The target was a resolvase/invertase-type recombinase catalytic domain-containing protein from Oscillospiraceae.

Target sequence: MSATSLPRKRGERMAAPKRVWLYGRIDRGGTNQVLDCQMEYLRCWAKEQGWVIAGETREIRSGISPDRPGLRDVTQAAAEGWMDAVVIKSMTRLCRNYLDTYAYINRLQELGVSLVSIKDQAILTAFTICL

Starting antibody Fv, with VH and VL each numbered sequentially: VH: EVQLVQSGAEVKKPGASVKVSCKASGYTFTEYGMHWVRQAPGQGLEWIGGIFPLSGMTIYRRKFQGRVTMTADTSTSTVYMELSSLRSEDTAVYYCARSNRLRLDYWGQGTLVTVSS VL: DVQVTQSPSSLSASVGDRVTITCRSSQSLLASRGRQLLSWYLHKPGKAPQLLIYEASNRASGVPDRFSGSGSGTDFTLTISSLQPEDFATYYCMQSFGPAWTFGQGTKVEIK

Predicted structure:
């Protein structure tokens, strides 16, 4: 990148103002307290970025199947254009299977929605994954 | 042709609840959100909230949180909005409107709700 | 919540006049893929509101081409190039950037 204006505008170039949907999931056997901590982590991170939280979805459910109520809610909101990105703590919060995870990320991209995974790729943003 | 047909006018006393229906036709009901907007006499338009009929997921404006409940019945293509603990300032015409990617493209005819003692 | 404010609150005009209404947002309404999440509605007493313009500048189906929208970021304009008798109404802008959707206070266009 040029050393002139682009490096100083890295955040601006990477993204338009962000409307984000927070998604949290823990496996069955977890507690609402653990899920509360995950959701609060996501909220704090989004606020630090200056992003607007358009909505939140949380569930206590196995990550083995991608066909679950929480992801269906996120997908419907994405289809209606409610968010620019979905924010998750780590990729395993989405699905435990690489093929299912990749398929869901591609579906979000078809709807114009990127994925931000905070913990797995701290230096790789959802913009990098979606590109 | 898209049509949204709402239930008839209601007169209620303070503290009561009202449930307004909105029956949709002419499109695939579960592909679009449904929102509620009201207009009090002499006032502008006010968004109340919306529902995604397929999942039942709702989003409410904060001032209505705790007093409003929206539900959808996919078998009859009907959305309901219930507003509880009514006050005189809830007197308004209530509209349902279909959302199409963050715009309200078709509207119901409106339902007058009057709250008076 | 994101607030939108219209100007003027009311105006008087004659048939054939060019009318301009502005809408200012408390923050940018620019979303991904260049979308400006601002729409305009027409409302006559006793009738349902009608969508005129979406995403700042796109006319809804069936809306006459005398209606146009422009603007970006925080500043938006609805223009009626030649006012017709059926255009006397109240006009509202609405932001859908969210999470709550809000309307402007409205602009009443009256016949002079």
């Amino acid at each position: 990148m040029s050393a002139t204006s682009l490096p100083r505008k890295r955040g601006e170039r990477m993204a338009a103002p962000k409307r984000v949907w927070l998604y949290g999931r823990i496996d069955r056997g977890g507690t609402n307290q653990v899920l509360d901590c995950q959701m609060e982590y996501l909220r704090c991170w989004a606020k630090e970025q200056g992003w607007v939280i358009a909505g939140e979805t949380r569930e206590i459910r196995s990550g083995i199947s991608p066909d679950r109520p929480g992801l269906r809610d996120v997908t419907q909101a994405a289809a209606e254009g409610w968010m620019d990105a979905v924010v998750i703590k780590s990729m395993t919060r989405l699905c435990r299977n690489y093929l299912d995870t990749y398929a869901y990320i591609n579906r979000l991209q078809e709807l114009g929605v990127s994925l931000v995974s905070i913990k797995d790729q701290a230096i790789l943003t959802a913009f990098t994954i979606c590109l | 042709e898209v049509q949204l047909v709402q239930s008839g006018a209601e007169v209620k006393k303070p503290g009561a609840s009202v449930k307004v229906s909105c029956k949709a036709s002419g499109y695939t009901f579960t592909e679009y959100g449904m929102h509620w907007v009201r207009q009090a006499p002499g006032q502008g338009l006010e968004w109340i909230g919306g529902i995604f009929p397929l999942s039942g997921m709702t989003i409410y404006r904060r001032k209505f949180q705790g007093r409003v409940t929206m539900t959808a019945d996919t078998s009859t293509s009907t959305v309901y909005m219930e507003l509880s603990s009514l006050r005189s300032e809830d007197t308004a015409v209530y509209y349902c409107a279909r959302s199409n990617r963050l715009r309200l493209d078709y509207w119901g005819q409106g339902t007058l709700v009057t709250v008076s003692s | 919540d994101v607030q939108v404010t219209q100007s003027p609150s009311s105006l008087s005009a004659s048939v054939g006049d060019r009318v301009t209404i502005t809408c200012r947002s408390s923050q940018s309404l620019l979303a991904s893929r260049g979308r400006q999440l601002l729409s305009w509605y027409l409302h006559k007493p006793g009738k349902a509101p009608q969508l005129l313009i979406y995403e700042a500048s796109n006319r809804a189906s069936g809306v006459p081409d005398r209606f146009s929208g422009s603007g970006s970021g925080t500043d938006f304009t609805l223009t009626i190039s030649s006012l017709q008798p059926e255009d006397f109404a109240t006009y509202y802008c609405m932001q859908s950037f969210g999470p709550a959707w809000t309307f402007g206070q409205g602009t009443k266009v009256e016949i002079k």

All structures and binding effects described here were predicted by computation, and none was measured.

## Design 1

The variant with asparagine in place of VH Leu54 and leucine in place of VL Pro99 had an estimated affinity far below that of the start, which remained the running best. VH Leu54 had only grazed target Gln76, while VL Pro99 had rested against target Ala54. The variant could not be placed reliably on the target. Losing proline's backbone constraint may have disturbed its loop, but neither change was tested alone.

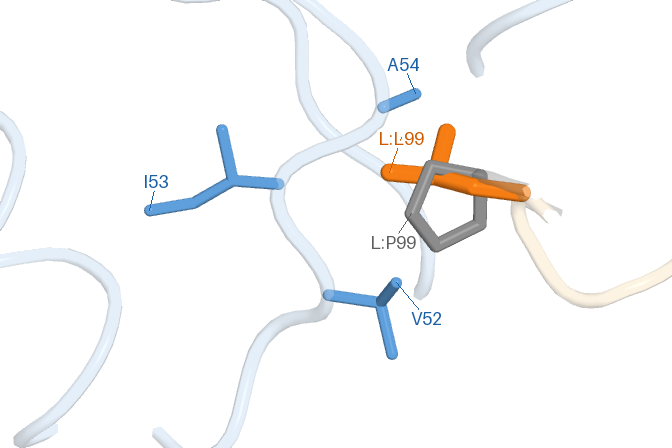
Leucine in place of VL Pro99 near target Val52, Ile53 and Ala54, with the old side chain gray, the new one orange and target residues blue. Dashes in these pictures mark polar contacts in a single prediction; a bond that most other predictions lack is treated as absent in the text.

## Design 2

Asparagine in place of VH Gly33 and tryptophan in place of VL Gly98 greatly weakened the predicted interaction, and both were dropped. The glycines had lightly touched target Glu80 and Val52, respectively. No dependable binding geometry emerged, so crowding by the added side chains, or loss of glycine's backbone freedom, remained only a possible explanation.

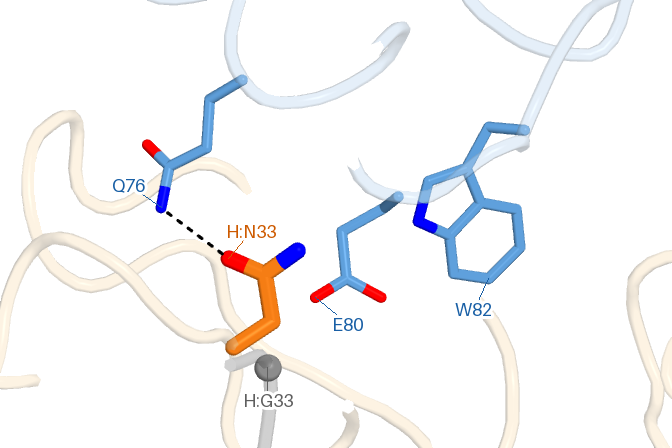
Asparagine in place of VH Gly33, near target Gln76, Glu80 and Trp82.

## Design 3

For arginine in place of VH Tyr32 and glycine in place of VH Arg101, the call on predicted binding was no real difference. VH position 32 only brushed target Glu80 with either side chain. Glycine gave up the hydrogen bond from VH Arg101 to the backbone of target Ala79, suggesting that this bond was dispensable here. Neither change was kept.

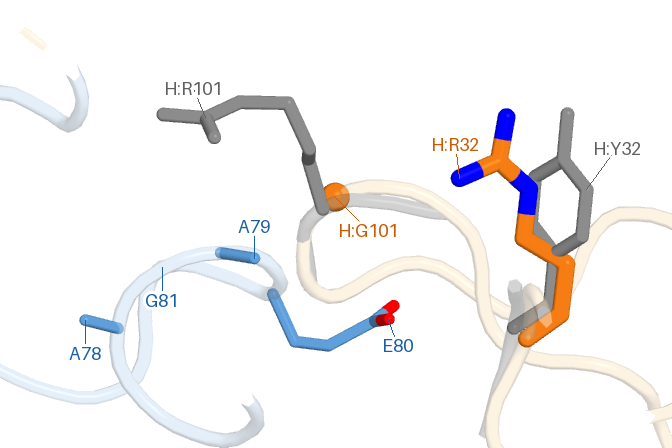
Glycine in place of VH Arg101 and arginine in place of VH Tyr32, near target Ala79 and Glu80.

## Design 4

Lysine in place of VH Ser55 and asparagine in place of VH Leu102 gave rough parity in predicted affinity, leaving the running best unchanged. Lysine traded a hydrogen bond to target Gln76 for packing and a salt bridge with target Asp73. Asparagine hydrogen-bonded to the backbone of target Gly81 but lacked leucine's contact with target Trp82. The polar gains may have offset the lost hydrophobic packing.

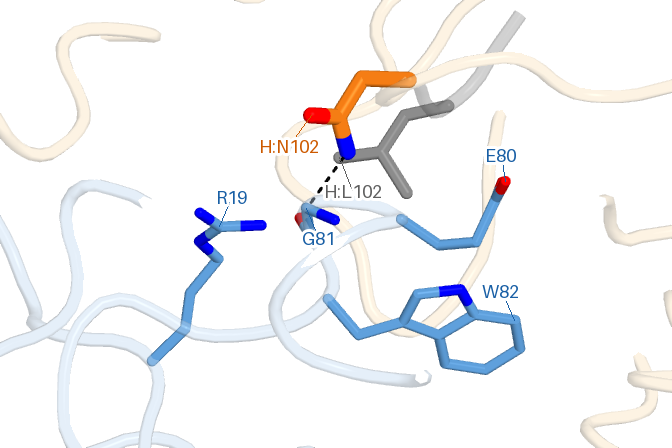
Asparagine in place of VH Leu102, near target Glu80, Gly81 and Trp82.

## Design 5

The binder was altered by leucine in place of VH Phe52, leucine in place of VL Gly98 and lysine in place of VL Pro99. Its modelled grip stayed much as it was, and nothing was carried forward. Like phenylalanine, VH Leu52 lay against target Gln76, Ala77, Glu80 and Trp82. VL Leu98 gained packing with target Val52, while VL Lys99 only skimmed target Ala54 and Gly55, a plausibly even exchange.

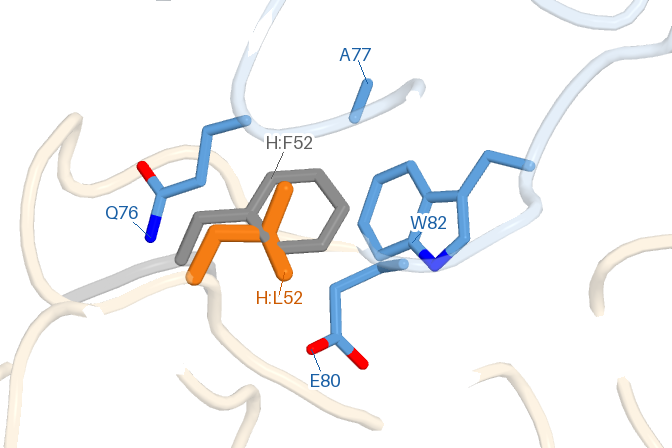
Leucine in place of VH Phe52, near target Gln76, Ala77, Glu80 and Trp82.

## Design 6

With lysine in place of VH Ser55 and tyrosine in place of VL Pro99, computed affinity fell sharply, and the pair was discarded. The old residues had contacted target Gln76 and Ala54, respectively, but no trustworthy pose showed what the new ones did. Because the same lysine had been tolerated in design 4, suspicion fell on the bulky tyrosine.

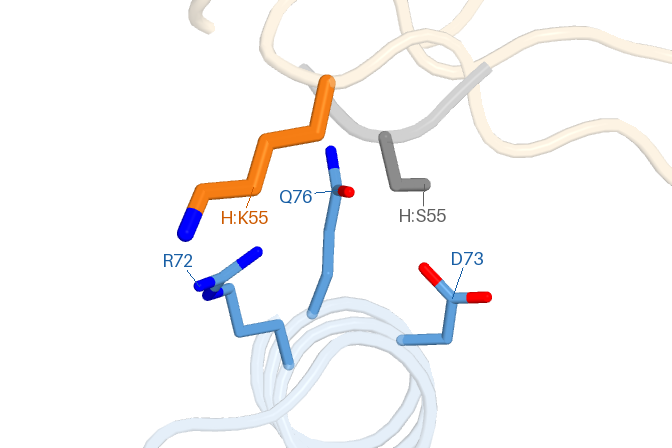
Lysine in place of VH Ser55, near target Arg72, Asp73 and Gln76.

## Design 7

The variant with glutamate in place of VH Ser55 and leucine in place of VL Phe97 had an estimated affinity close to that of the running best. Glutamate lost the hydrogen bond to target Gln76 but lay against target Pro69, Arg72 and Asp73, forming a salt bridge with the arginine. Leucine kept contact with target Arg19 and lost target Val52. Gains and losses appeared to cancel, and the start remained the running best.

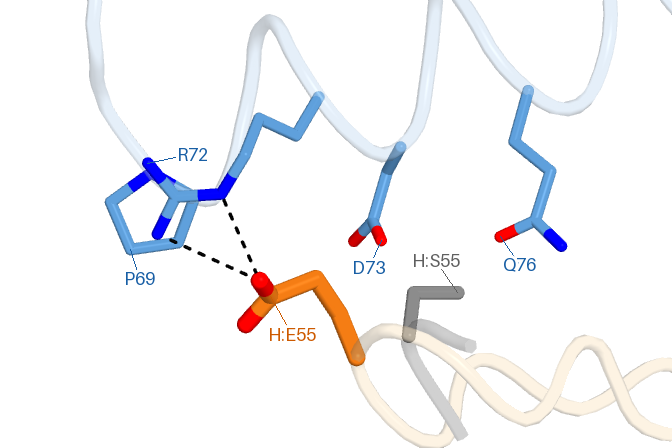
Glutamate in place of VH Ser55, near target Pro69, Arg72, Asp73 and Gln76.

## Design 8

Glutamine in place of VH Leu54 and asparagine in place of VH Ser55 strengthened the predicted interaction, and this design became the running best. Serine had hydrogen-bonded to target Gln76 alone, whereas asparagine's amide, both donor and acceptor, reached target Asp73 too, about one helical turn away. Glutamine, like leucine, only grazed target Gln76. The extra bond was a plausible cause, though the changes were not separated.

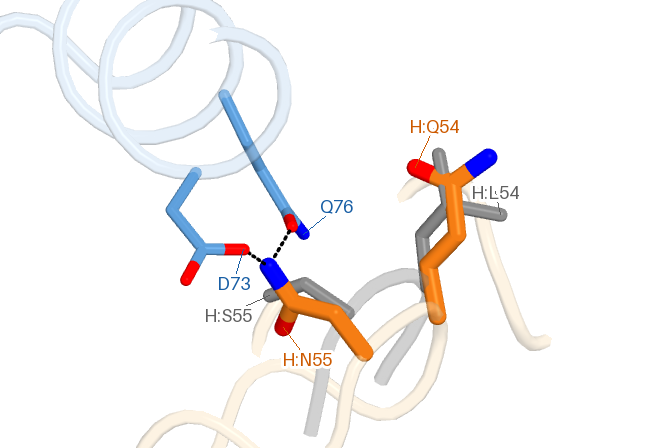
Asparagine in place of VH Ser55 and glutamine in place of VH Leu54, near target Asp73 and Gln76.

## Design 9

For phenylalanine in place of VH Gly33, aspartate in place of VH Asn55 and lysine in place of VH Arg101, the call on predicted binding was better. All three were carried forward.

Where glycine had scarcely reached target Glu80, the ring packed against that residue and target Trp82. VH Leu102 also gained packing and a backbone hydrogen bond with target Glu80, and lysine preserved arginine's bonds to target Ala79 and Glu80. Aspartate lost both of asparagine's hydrogen bonds and set a negative charge beside target Asp73. The added packing probably outweighed that cost.

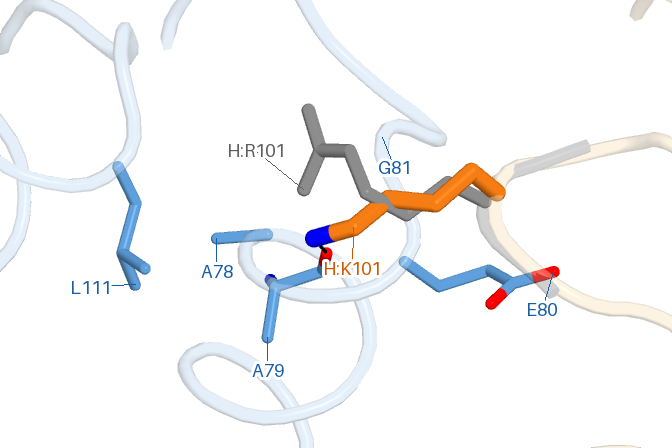
Lysine in place of VH Arg101, near target Ala79, Glu80 and Leu111.

## Design 10

Arginine in place of VH Lys101 and lysine in place of VL Pro99 gave a large loss in predicted affinity, so neither was kept. Arginine made the same bonds to target Ala79 and Glu80, but VL position 99 moved from target Val52 to Ala54. The binder shifted, and VL Ser32 lost its bond to the backbone of target Gly112. VL Lys99 seemed the likelier cause, though its tolerance in design 5 implied that the surrounding residues mattered.

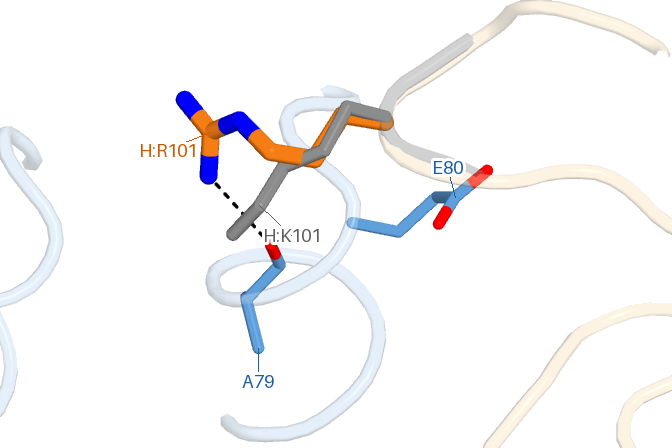
Arginine in place of VH Lys101, near target Ala79 and Glu80.

## Design 11

The binder was altered by arginine in place of VH Phe33, histidine in place of VH Leu102 and phenylalanine in place of VL Trp101. Its modelled grip loosened greatly, and the running best stood. All three old residues had packed against target Trp82, so more polar or smaller side chains may have broken up a hydrophobic cluster. The variant's pose was too uncertain to confirm this.

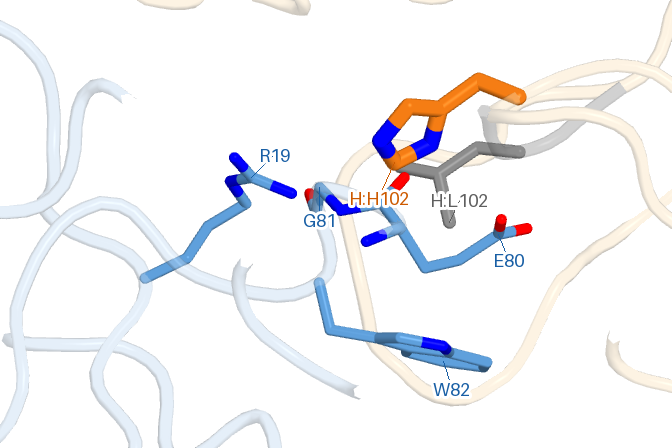
Histidine in place of VH Leu102, with the variant laid onto the earlier design's pose, near target Glu80, Gly81 and Trp82.

## Design 12

With leucine in place of VH Phe52 and serine in place of VH Asp55, computed affinity rose, giving a new running best. Serine replaced the like-charge encounter at target Asp73 with a hydrogen bond. Leucine packed against target Asp73 and Gln76, where phenylalanine had met only the latter. The backbone of VH Thr30 also gained a bond to target Gln76, and VH Phe33 reached target Ala77. Both charge relief and a closer fit to the helix may have contributed.

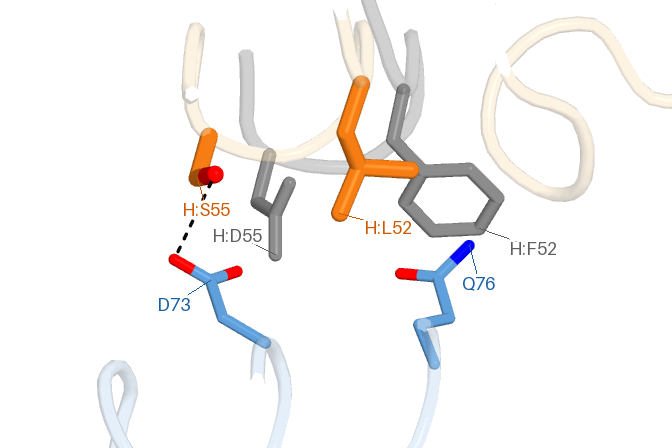
Leucine in place of VH Phe52 and serine in place of VH Asp55, near target Asp73 and Gln76.

## Design 13

The variant with tyrosine in place of VH Leu52 and glutamate in place of VH Ser55 had a lower estimated affinity than the running best and was set aside. Tyrosine hydrogen-bonded to target Gln76, but VH Thr30 lost its bond there. Glutamate formed a salt bridge with target Arg72 while replacing serine's bond to target Asp73 with a nearby like charge. The new bonds apparently did not cover those costs.

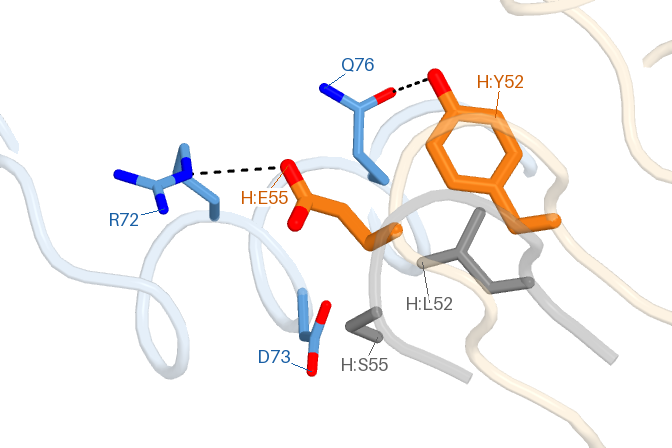
Glutamate in place of VH Ser55 and tyrosine in place of VH Leu52, near target Arg72, Asp73 and Gln76.

## Design 14

Alanine in place of VH Leu102, tyrosine in place of VL Leu37 and methionine in place of VL Pro99 greatly weakened the predicted interaction, and none was kept. Alanine retained the backbone bond to target Glu80 but lost leucine's packing against target Glu80, Gly81 and Trp82. Tyrosine met target Gly81 and methionine met target Ala54, but the binder moved and shed hydrogen bonds to target Gln76, Ala79 and Asp84. New bonds to target Asp73 and Arg19 evidently did not compensate.

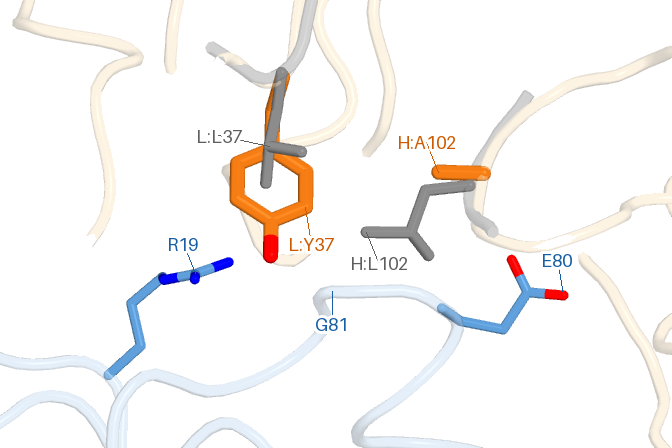
Alanine in place of VH Leu102 and tyrosine in place of VL Leu37, with the old binder laid onto the new pose, near target Arg19, Glu80 and Gly81.

## Design 15

For aspartate in place of VL Phe97, isoleucine in place of VL Gly98 and valine in place of VL Pro99, the call on predicted binding was about the same. Aspartate formed salt bridges with target Lys18 and Arg19, isoleucine packed against both and target Val52, and valine settled on target Trp82. VL Ser32, however, lost some contacts with target Asp84 and Gly112, perhaps cancelling the gains. The running best was retained.

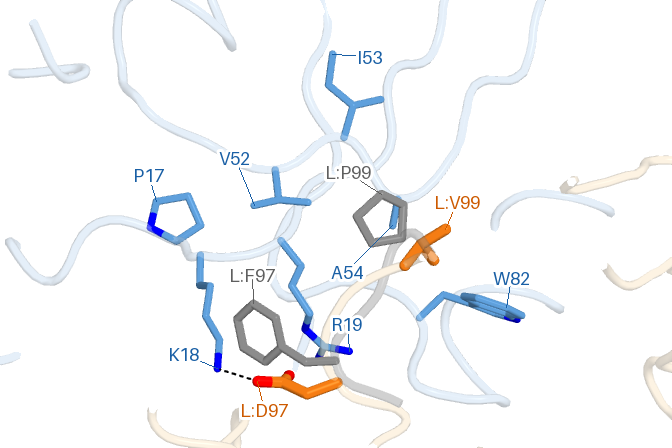
Aspartate in place of VL Phe97 and valine in place of VL Pro99, near target Lys18, Arg19, Val52 and Trp82.

## Design 16

Phenylalanine in place of both VH Tyr32 and VH Leu52 gave a loss in predicted affinity, and the design was dropped. VH position 32 had no consistent target contact before or after. VH Phe52 kept target Gln76 but lost target Asp73, and the bond from VH Thr30 to target Gln76 vanished, as in design 13. This suggested that a ring at VH position 52 fitted less well once VH Phe33 was present.

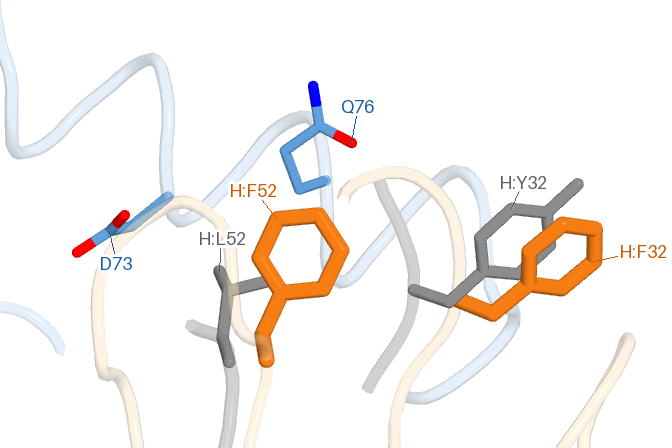
Phenylalanine in place of VH Leu52 and VH Tyr32, with target Asp73 and Gln76.

## What the predictions favored

Design 12 was the best overall: VH: EVQLVQSGAEVKKPGASVKVSCKASGYTFTEYFMHWVRQAPGQGLEWIGGILPQSGMTIYRRKFQGRVTMTADTSTSTVYMELSSLRSEDTAVYYCARSNKLRLDYWGQGTLVTVSS VL: DVQVTQSPSSLSASVGDRVTITCRSSQSLLASRGRQLLSWYLHKPGKAPQLLIYEASNRASGVPDRFSGSGSGTDFTLTISSLQPEDFATYYCMQSFGPAWTFGQGTKVEIK

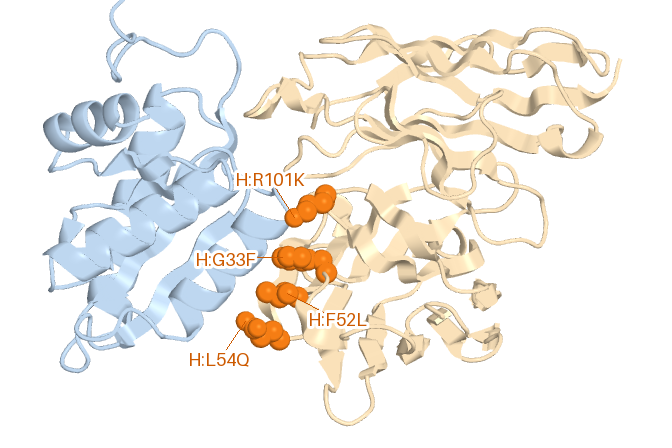
The whole final complex, with the target pale blue, the binder pale orange and side chains that differ from the start as orange spheres.

Its predicted binding was far better than the start's, with moderate confidence in the interface. It differed by VH Phe33, Leu52, Gln54 and Lys101. Because changes always came in groups, individual preferences remained inferences.

The predictions favored hydrophobic and aromatic packing around target Trp82, supplied by VH Phe33, His35, Ile59 and Leu102 and VL Trp101. Along the target helix bearing Asp73 and Gln76, they favored leucine at VH 52 and neutral hydrogen-bonding side chains at VH 54 and 55. VH Ser99 bonded to target Glu80, and either lysine or arginine at VH 101 reached the backbone of target Ala79. VL Ser32 and Arg33 added polar contacts around target Asp84 and Gln109 to Gly112, while VL 97, beside target Arg19, tolerated hydrophobic or acidic residues.

The predictions argued against stripping several contacts from target Trp82 and, with VH Phe33 present, against a ring at VH 52 or an acid at VH 55. VL Pro99 was safest left alone, since most designs that replaced it fared far worse and none improved.